Designing a minibinder for an Asp23/Gls24 family protein

The exposed edge of a β-strand poses a chemical problem. Its backbone groups already hydrogen-bond to water, so a binder must replace those bonds while also fitting the oily and charged side chains nearby. Here that edge runs from about Val107 to Gly113, beside a helix, in an Asp23/Gls24 family envelope stress response protein from Shuttleworthia.

Target sequence: MAENHFAINEGVNVANDVFSIIAGLAACEVDGVSSLGGNLDAGSISKTTSSKLSRSVRLVRADDNTLRVAIIINLEFGYEIPKVCAQVQDRIKTTVENMTGLKVSEVNVRVEGVRLS

The starting minibinder has 92 residues. It pairs its third strand with the target's edge and rests its third helix alongside.

Starting design: RLAREYLEEEFAKLGERFGNVTLSAVIDEEDDSMVPWVRRKNENGNWIEVGEEKPIPKERFDEFLEMFEEVLEESESADEFINRFFERLRRF

Modelled complex:
Amino acid sequence: MAENHFAINEGVNVANDVFSIIAGLAACEVDGVSSLGGNLDAGSISKTTSSKLSRSVRLVRADDNTLRVAIIINLEFGYEIPKVCAQVQDRIKTTVENMTGLKVSEVNVRVEGVRLS
Amino acid sequence: RLAREYLEEEFAKLGERFGNVTLSAVIDEEDDSMVPWVRRKNENGNWIEVGEEKPIPKERFDEFLEMFEEVLEESESADEFINRFFERLRRF
């Protein structure tokens, strides 16, 4: 079964990877985020495969001017979950809008787990 | 009759209380264990989901629902519920 949620109509697979990497790194800059889903840490994000990254970070074009973002993260112990998630949403929106010039209409966050230190 | 229906009746109390939050479960077809997850909508229409990786075995469902009810009664907001619920669940 073919999986291709960004390259279907725009023809720029490399641009999808770059934006997904930027979004993932932005999330990991937020205090309280330990990794992306599947325990993909910040140091690994730019080195991993598109297939593995796409399991934790998705950017989808909603229309000509807007993107929707979905991300899966793991949190550090001791942080307030809704507060960290709001910070992730803000950081991703700002970073992606600055890089792409497009509007981010939504950022949806799934917390997969909390790391026990 | 089914583990899902049993849990869903109790989980509905969360949404009835706070309106913008739901508790659901992913149930394993082999052993009926469940992994709970909560979705909460933000003011601007975005959502967050919080899940648990450790499955809860079927024989502990009543104990789990007792914990859920306690946290629900103690919480004054959806965010407080989320923080308290997952803190308790981690020790469950």

All structures and binding effects described here are computed predictions, not measurements.

Round 1. N46K replaces a third-strand asparagine that hydrogen-bonds to the backbone of target Val107. Predicted binding is sharply reduced. The lysine lies against target Gln89 and forms a salt bridge with target Asp90, but these contacts apparently fail to make up for the lost hydrogen bond.

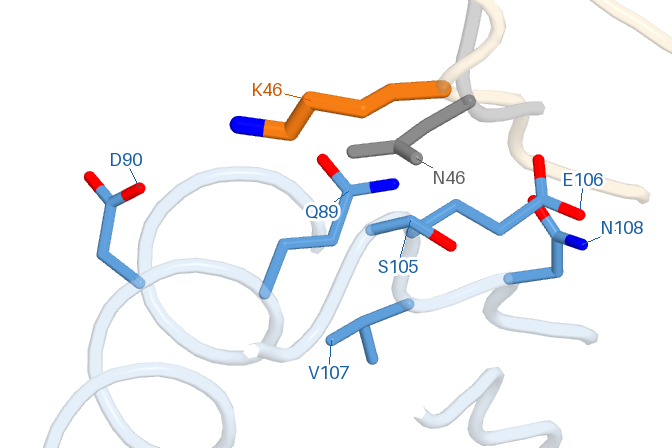
N46K near target Gln89, Asp90 and Val107, with the old side chain gray, the new one orange and target residues blue. Here and below, any dashes link polar atoms that lie close in one sampled model; the text follows the consensus of the predictions, so the two can differ.

Round 2. V50I adds a carbon to a third-strand valine that touches target Ile81 and Val111. Predicted binding is essentially unchanged, and valine stays. Isoleucine reaches the same partners, so its extra bulk seems tolerated but unhelpful.

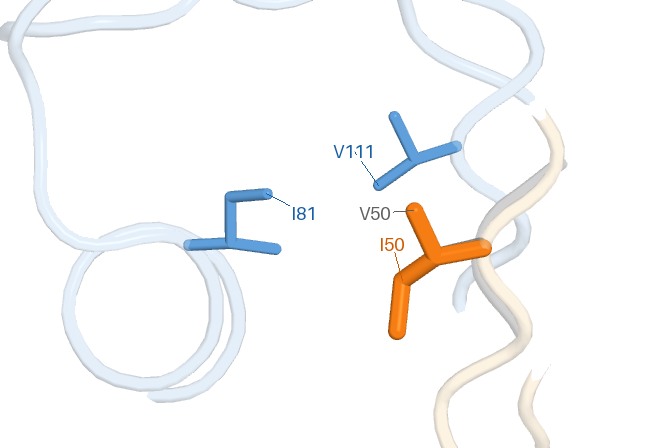
V50I beside target Ile81 and Val111.

Round 3. R90V changes a third-helix arginine resting against target Phe77. Predicted affinity rises, making this the best design so far. Valine keeps that contact and adds target Val114 and Leu116. A compact nonpolar group probably suits this oily patch better than a long, charged one.

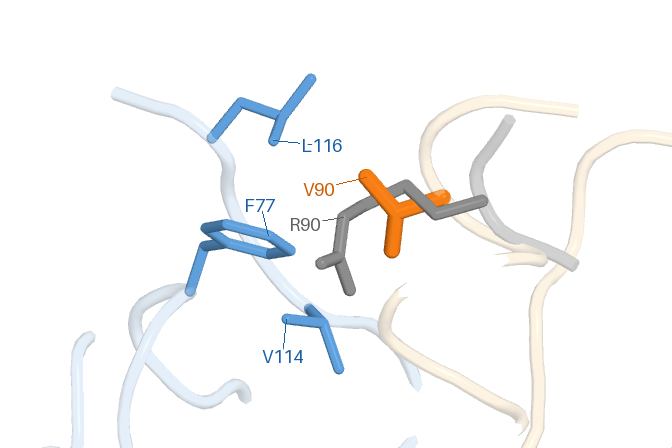
R90V with target Phe77, Val114 and Leu116.

Round 4. W47H, N83L and E87L come together. Binder Trp47 leans on target Asn108 and makes backbone hydrogen bonds along the edge. Binder Asn83 touches target Glu80 and bonds to the backbone of target Ile81, while binder Glu87 meets target Phe77. The variant is expected to be a much weaker binder. No reliable bound structure emerges, so the loss cannot be traced to one mutation.

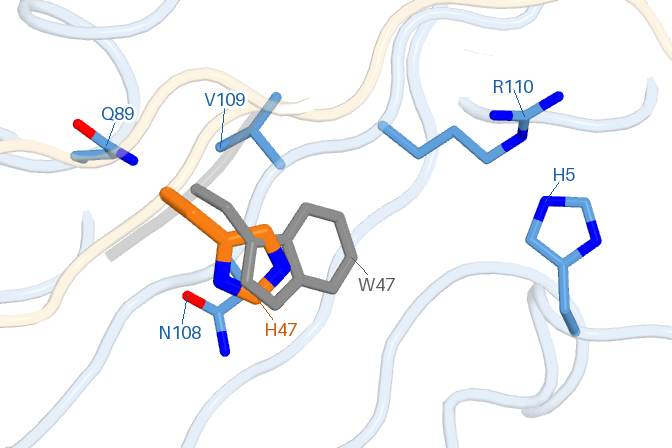
W47H with target Gln89, Asn108 and Val109.

Round 5. G45R adds a side chain where the binder's glycine only grazes target Asn108. Predicted affinity falls. The arginine forms a salt bridge with target Glu106, and other contacts appear elsewhere, so the contacts do not explain the decline.

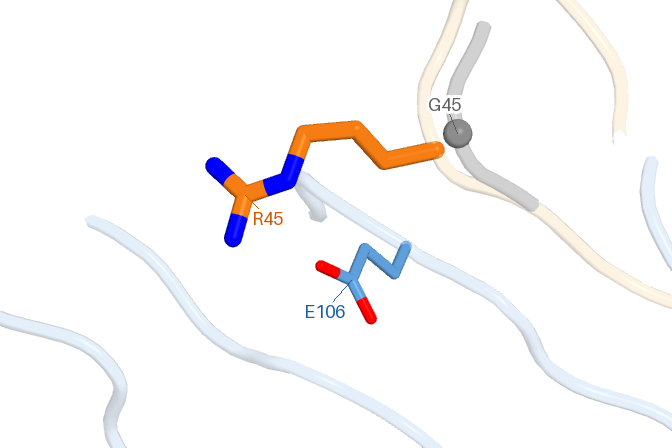
G45R beside target Glu106.

Round 6. The mutations are R39Y, E49K and N83E. Binder Arg39 brushes target His5, binder Glu49 pairs with the edge and touches target His5 and Arg110, and binder Asn83 bonds to target Ile81. Predicted binding is greatly reduced, and the placement of the binder becomes uncertain. Repulsion between the new lysine and target Arg110 is one possible cause.

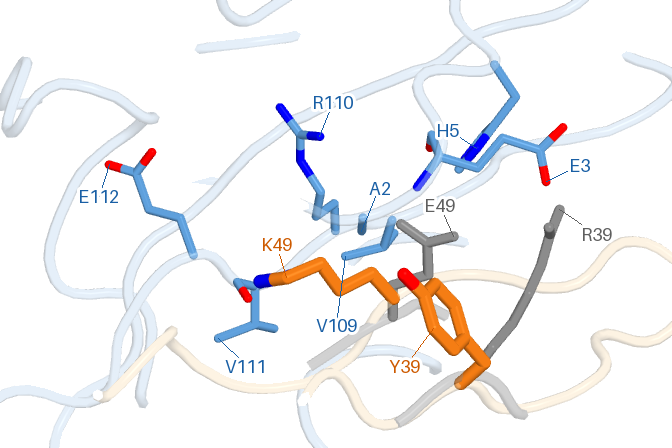
E49K and R39Y laid onto the earlier design's pose, near target His5, Arg110 and Glu112.

Round 7. W47F, I48F and E52I alter the third strand and the following loop. The old tryptophan lies on target Asn108, the isoleucine touches target Pro82 and Cys85, and the glutamate skims target Glu112 and Val114. Predicted binding is improved, and all three are carried forward. Binder Phe47 preserves the backbone bonds, while Phe48 also reaches target Val109, plausibly filling the space between helix and strand better. Hydrogen bonds appear from binder Asn42 to target Gln89 and from binder Gly51 to target Gly113, and binder Glu53 no longer sits close to the like-charged target Glu112. The credit belongs to the set.

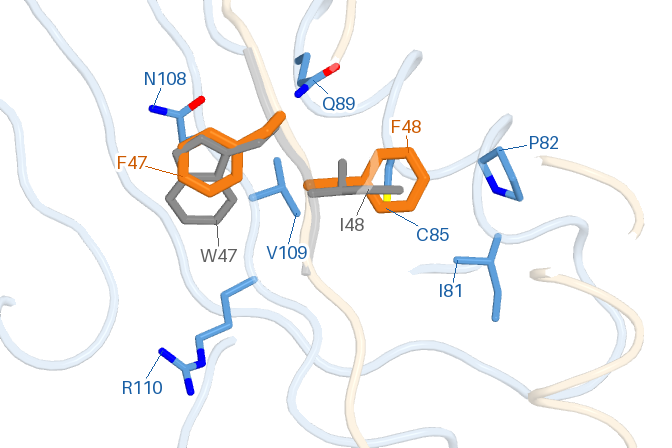
W47F and I48F with target Pro82, Cys85, Asn108 and Val109.

Round 8. R1M and V21A change residues with no lasting target contact, and N46S changes the asparagine bonded to target Val107. The result is expected to be a stronger binder and becomes the best design so far. Serine keeps the hydrogen bond. Binder Glu53 now touches target Gly113 and forms a salt bridge with target Arg115, although binder Gly51 loses its bond to Gly113. The shorter serine may fit better, but the other two mutations could also contribute.

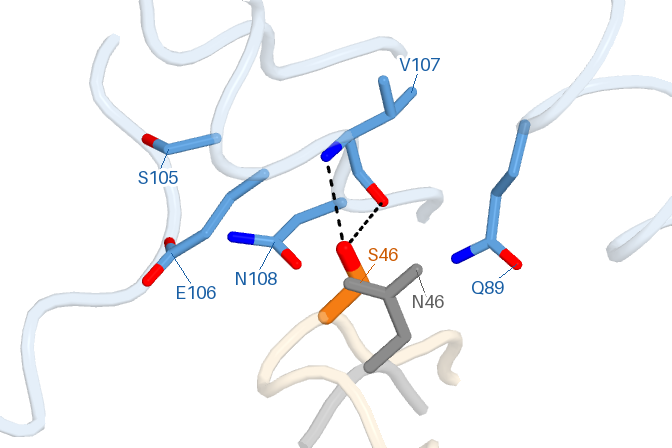
N46S near target Glu106, Val107 and Asn108.

Round 9. F47W, F48I and I52E restore the starting residues at positions that touch target Asn108, reach target Val109 and graze target Glu112, respectively. Predicted affinity falls. Binder Ile48 does not reach Val109, binder Trp37 loses target Val111 and Glu112, and binder Glu53 again approaches the negative charge of Glu112. This supports the round 7 combination without separating its members.

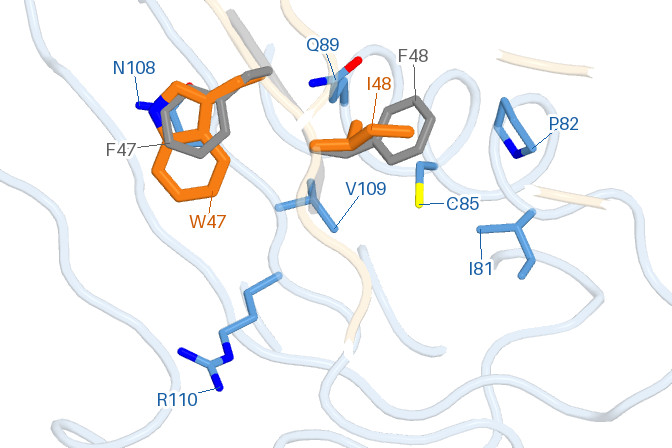
F47W and F48I with target Pro82, Cys85, Asn108 and Val109.

Round 10. T22S and F61W, at positions without stable target contacts, accompany S46T at the serine bonded to target Val107. Predicted binding is reduced. Threonine rests against target Glu106 and lacks that hydrogen bond, and the salt bridge to target Arg115 disappears. The missing bond echoes round 1 and is a plausible cause, though it is not tested alone.

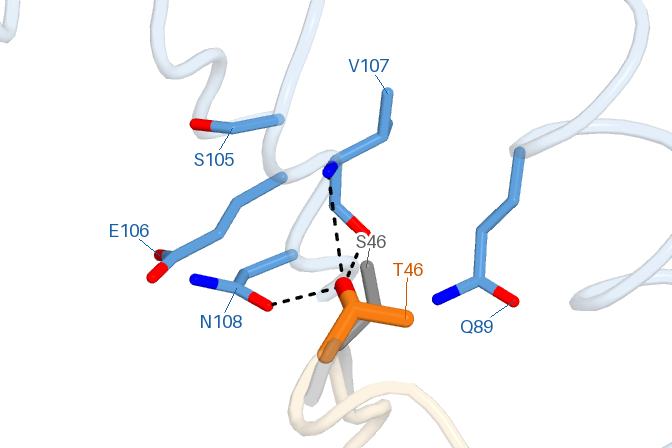
S46T beside target Glu106 and Val107.

Round 11. This round combines W37E, I52V and N83W. Binder Trp37, on the second strand, covers target Arg110, Val111 and Glu112, the last of which binder Ile52 skims. Binder Asn83 touches target Glu80 and Pro82 and bonds to target Ile81. Predicted affinity falls steeply. The new glutamate trades broad packing for a salt bridge to Arg110, and the new tryptophan keeps only the Glu80 contact. Either loss could matter.

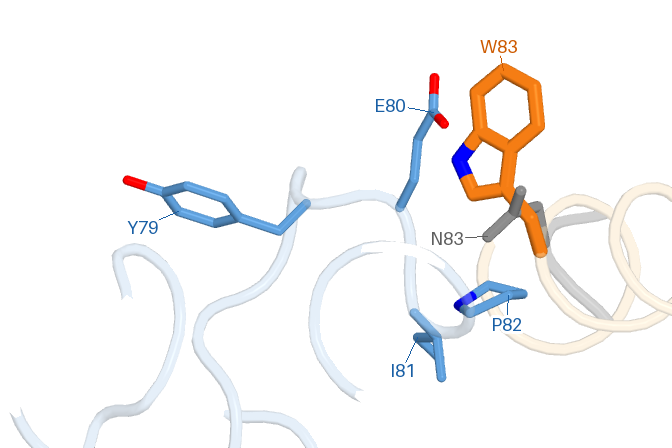
N83W with target Glu80, Ile81 and Pro82.

Round 12. W37D, F47V and V50I change the same tryptophan, the phenylalanine on target Asn108 and the valine on target Ile81 and Val111. A much weaker binder is expected. The new residues at 47 and 50 keep their partners, but binder Asp37 offers only a salt bridge to target Arg110, and the bridge to target Arg115 is lost. Since V50I alone makes little difference in round 2, suspicion falls on the removal of the aromatic rings.

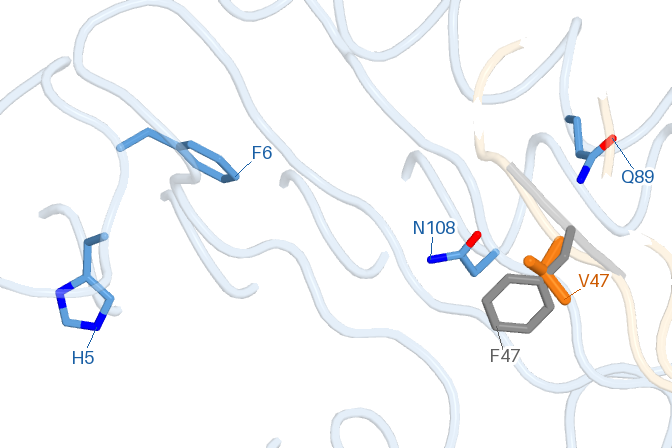
F47V near target His5, Phe6, Gln89 and Asn108.

Round 13. F47W, N83E and V90R replace the phenylalanine on target Asn108, the asparagine bonded to target Ile81 and the valine on the patch around target Phe77. Predicted binding is reduced. The hydrogen bonds at binder positions 47 and 83 survive, but the arginine misses target Val114 and binder Trp37 covers less of the edge. Poorer nonpolar packing would agree with round 3, although any of the three mutations may contribute.

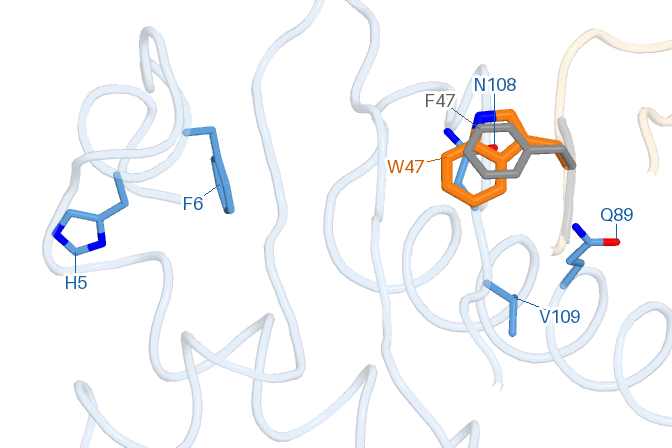
F47W near target Gln89, Asn108 and Val109.

Round 14. V50L is a single mutation at the valine touching target Ile81 and Val111. Predicted affinity falls sharply. Leucine touches both, yet binder Gly51 loses its backbone bond to Val111, and binder Trp37 loses target Val111 and Glu112. Valine and isoleucine both branch next to the backbone, whereas leucine branches farther out, a shape that may push the paired strands apart.

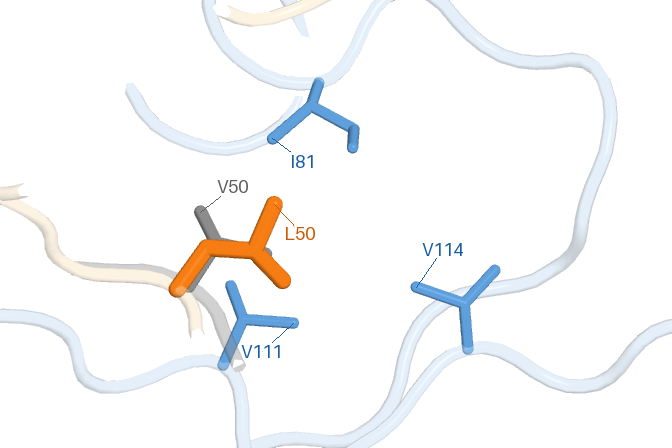
V50L with target Ile81, Val111 and Val114.

Round 15. E49V replaces a glutamate that forms a salt bridge with target Arg110 and backbone bonds with target Val109 and Val111. Predicted binding is greatly reduced. Valine keeps the backbone bonds and still touches Arg110, but cannot pair with its charge. Binder Glu53 also loses its bridge to target Arg115. Charge pairing therefore seems important here.

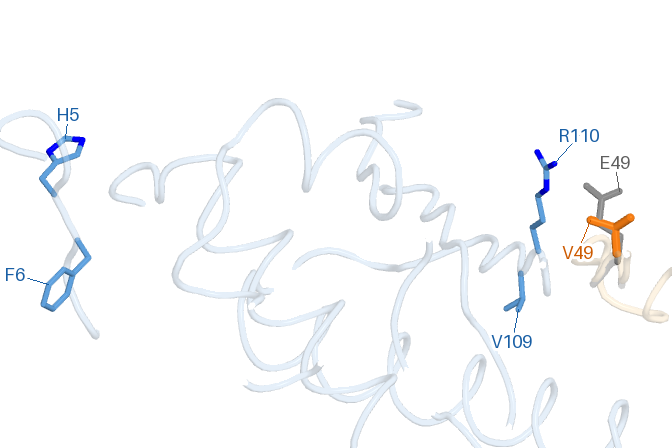
E49V beside target Val109 and Arg110.

Round 16. W37S, F47T and D79M change the tryptophan over target Arg110 to Glu112, the phenylalanine on target Asn108 and a third-helix aspartate against target Pro82. The variant is expected to be a far weaker binder. Serine makes no lasting contact, threonine exchanges packing on Asn108 for a hydrogen bond, and methionine still touches Pro82. Lost aromatic surface is again a likely contributor, along with the lost salt bridge to target Arg115.

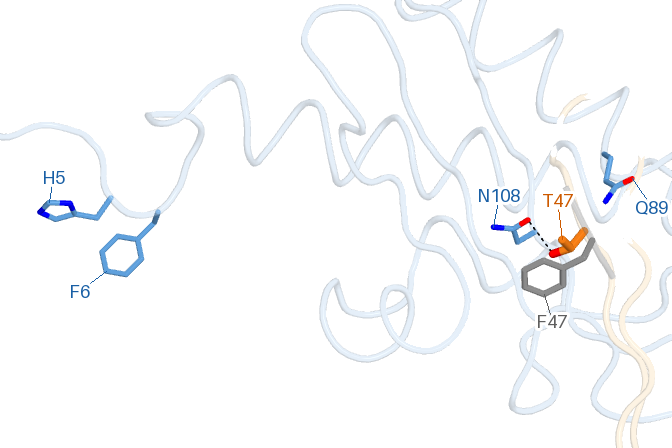
F47T near target His5, Phe6, Gln89 and Asn108.

The best design overall comes from round 8 and carries R1M, V21A, N46S, W47F, I48F, E52I and R90V. Its predicted binding is greatly improved over the start, and its interface is modelled with confidence.

Final design: MLAREYLEEEFAKLGERFGNATLSAVIDEEDDSMVPWVRRKNENGSFFEVGIEKPIPKERFDEFLEMFEEVLEESESADEFINRFFERLVRF

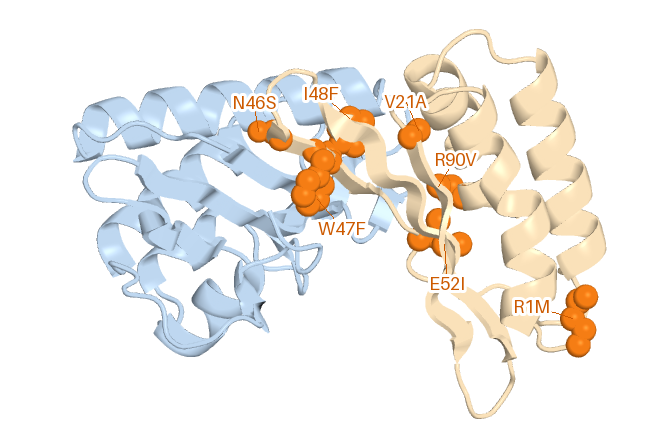
The final complex, with the target pale blue, the binder pale orange and side chains that differ from the start as orange spheres.

The predictions favor a binder whose residues 46 to 51 hydrogen-bond along the target's strand edge. Position 46 suits a small polar side chain, serine or asparagine, that bonds to the backbone of target Val107. Phenylalanines at 47 and 48 are favored as a set with Ile52. Position 49 favors glutamate opposite target Arg110, and position 50 favors valine or isoleucine against target Ile81 and Val111. Around this strand, the binder does best with a compact nonpolar Val90 on the target's Phe77 patch. Binder Trp37 and Asn83 also look worth keeping, though they change only alongside other residues.

The predictions argue against lysine at binder position 46, arginine at 45 or 90, leucine at 50 and removal of the charge at 49. Less certainly, they disfavor small replacements for the rings at 37 and 47. On this target, a new salt bridge appears to be a poor trade for an existing hydrogen bond to the backbone or a broad aromatic contact.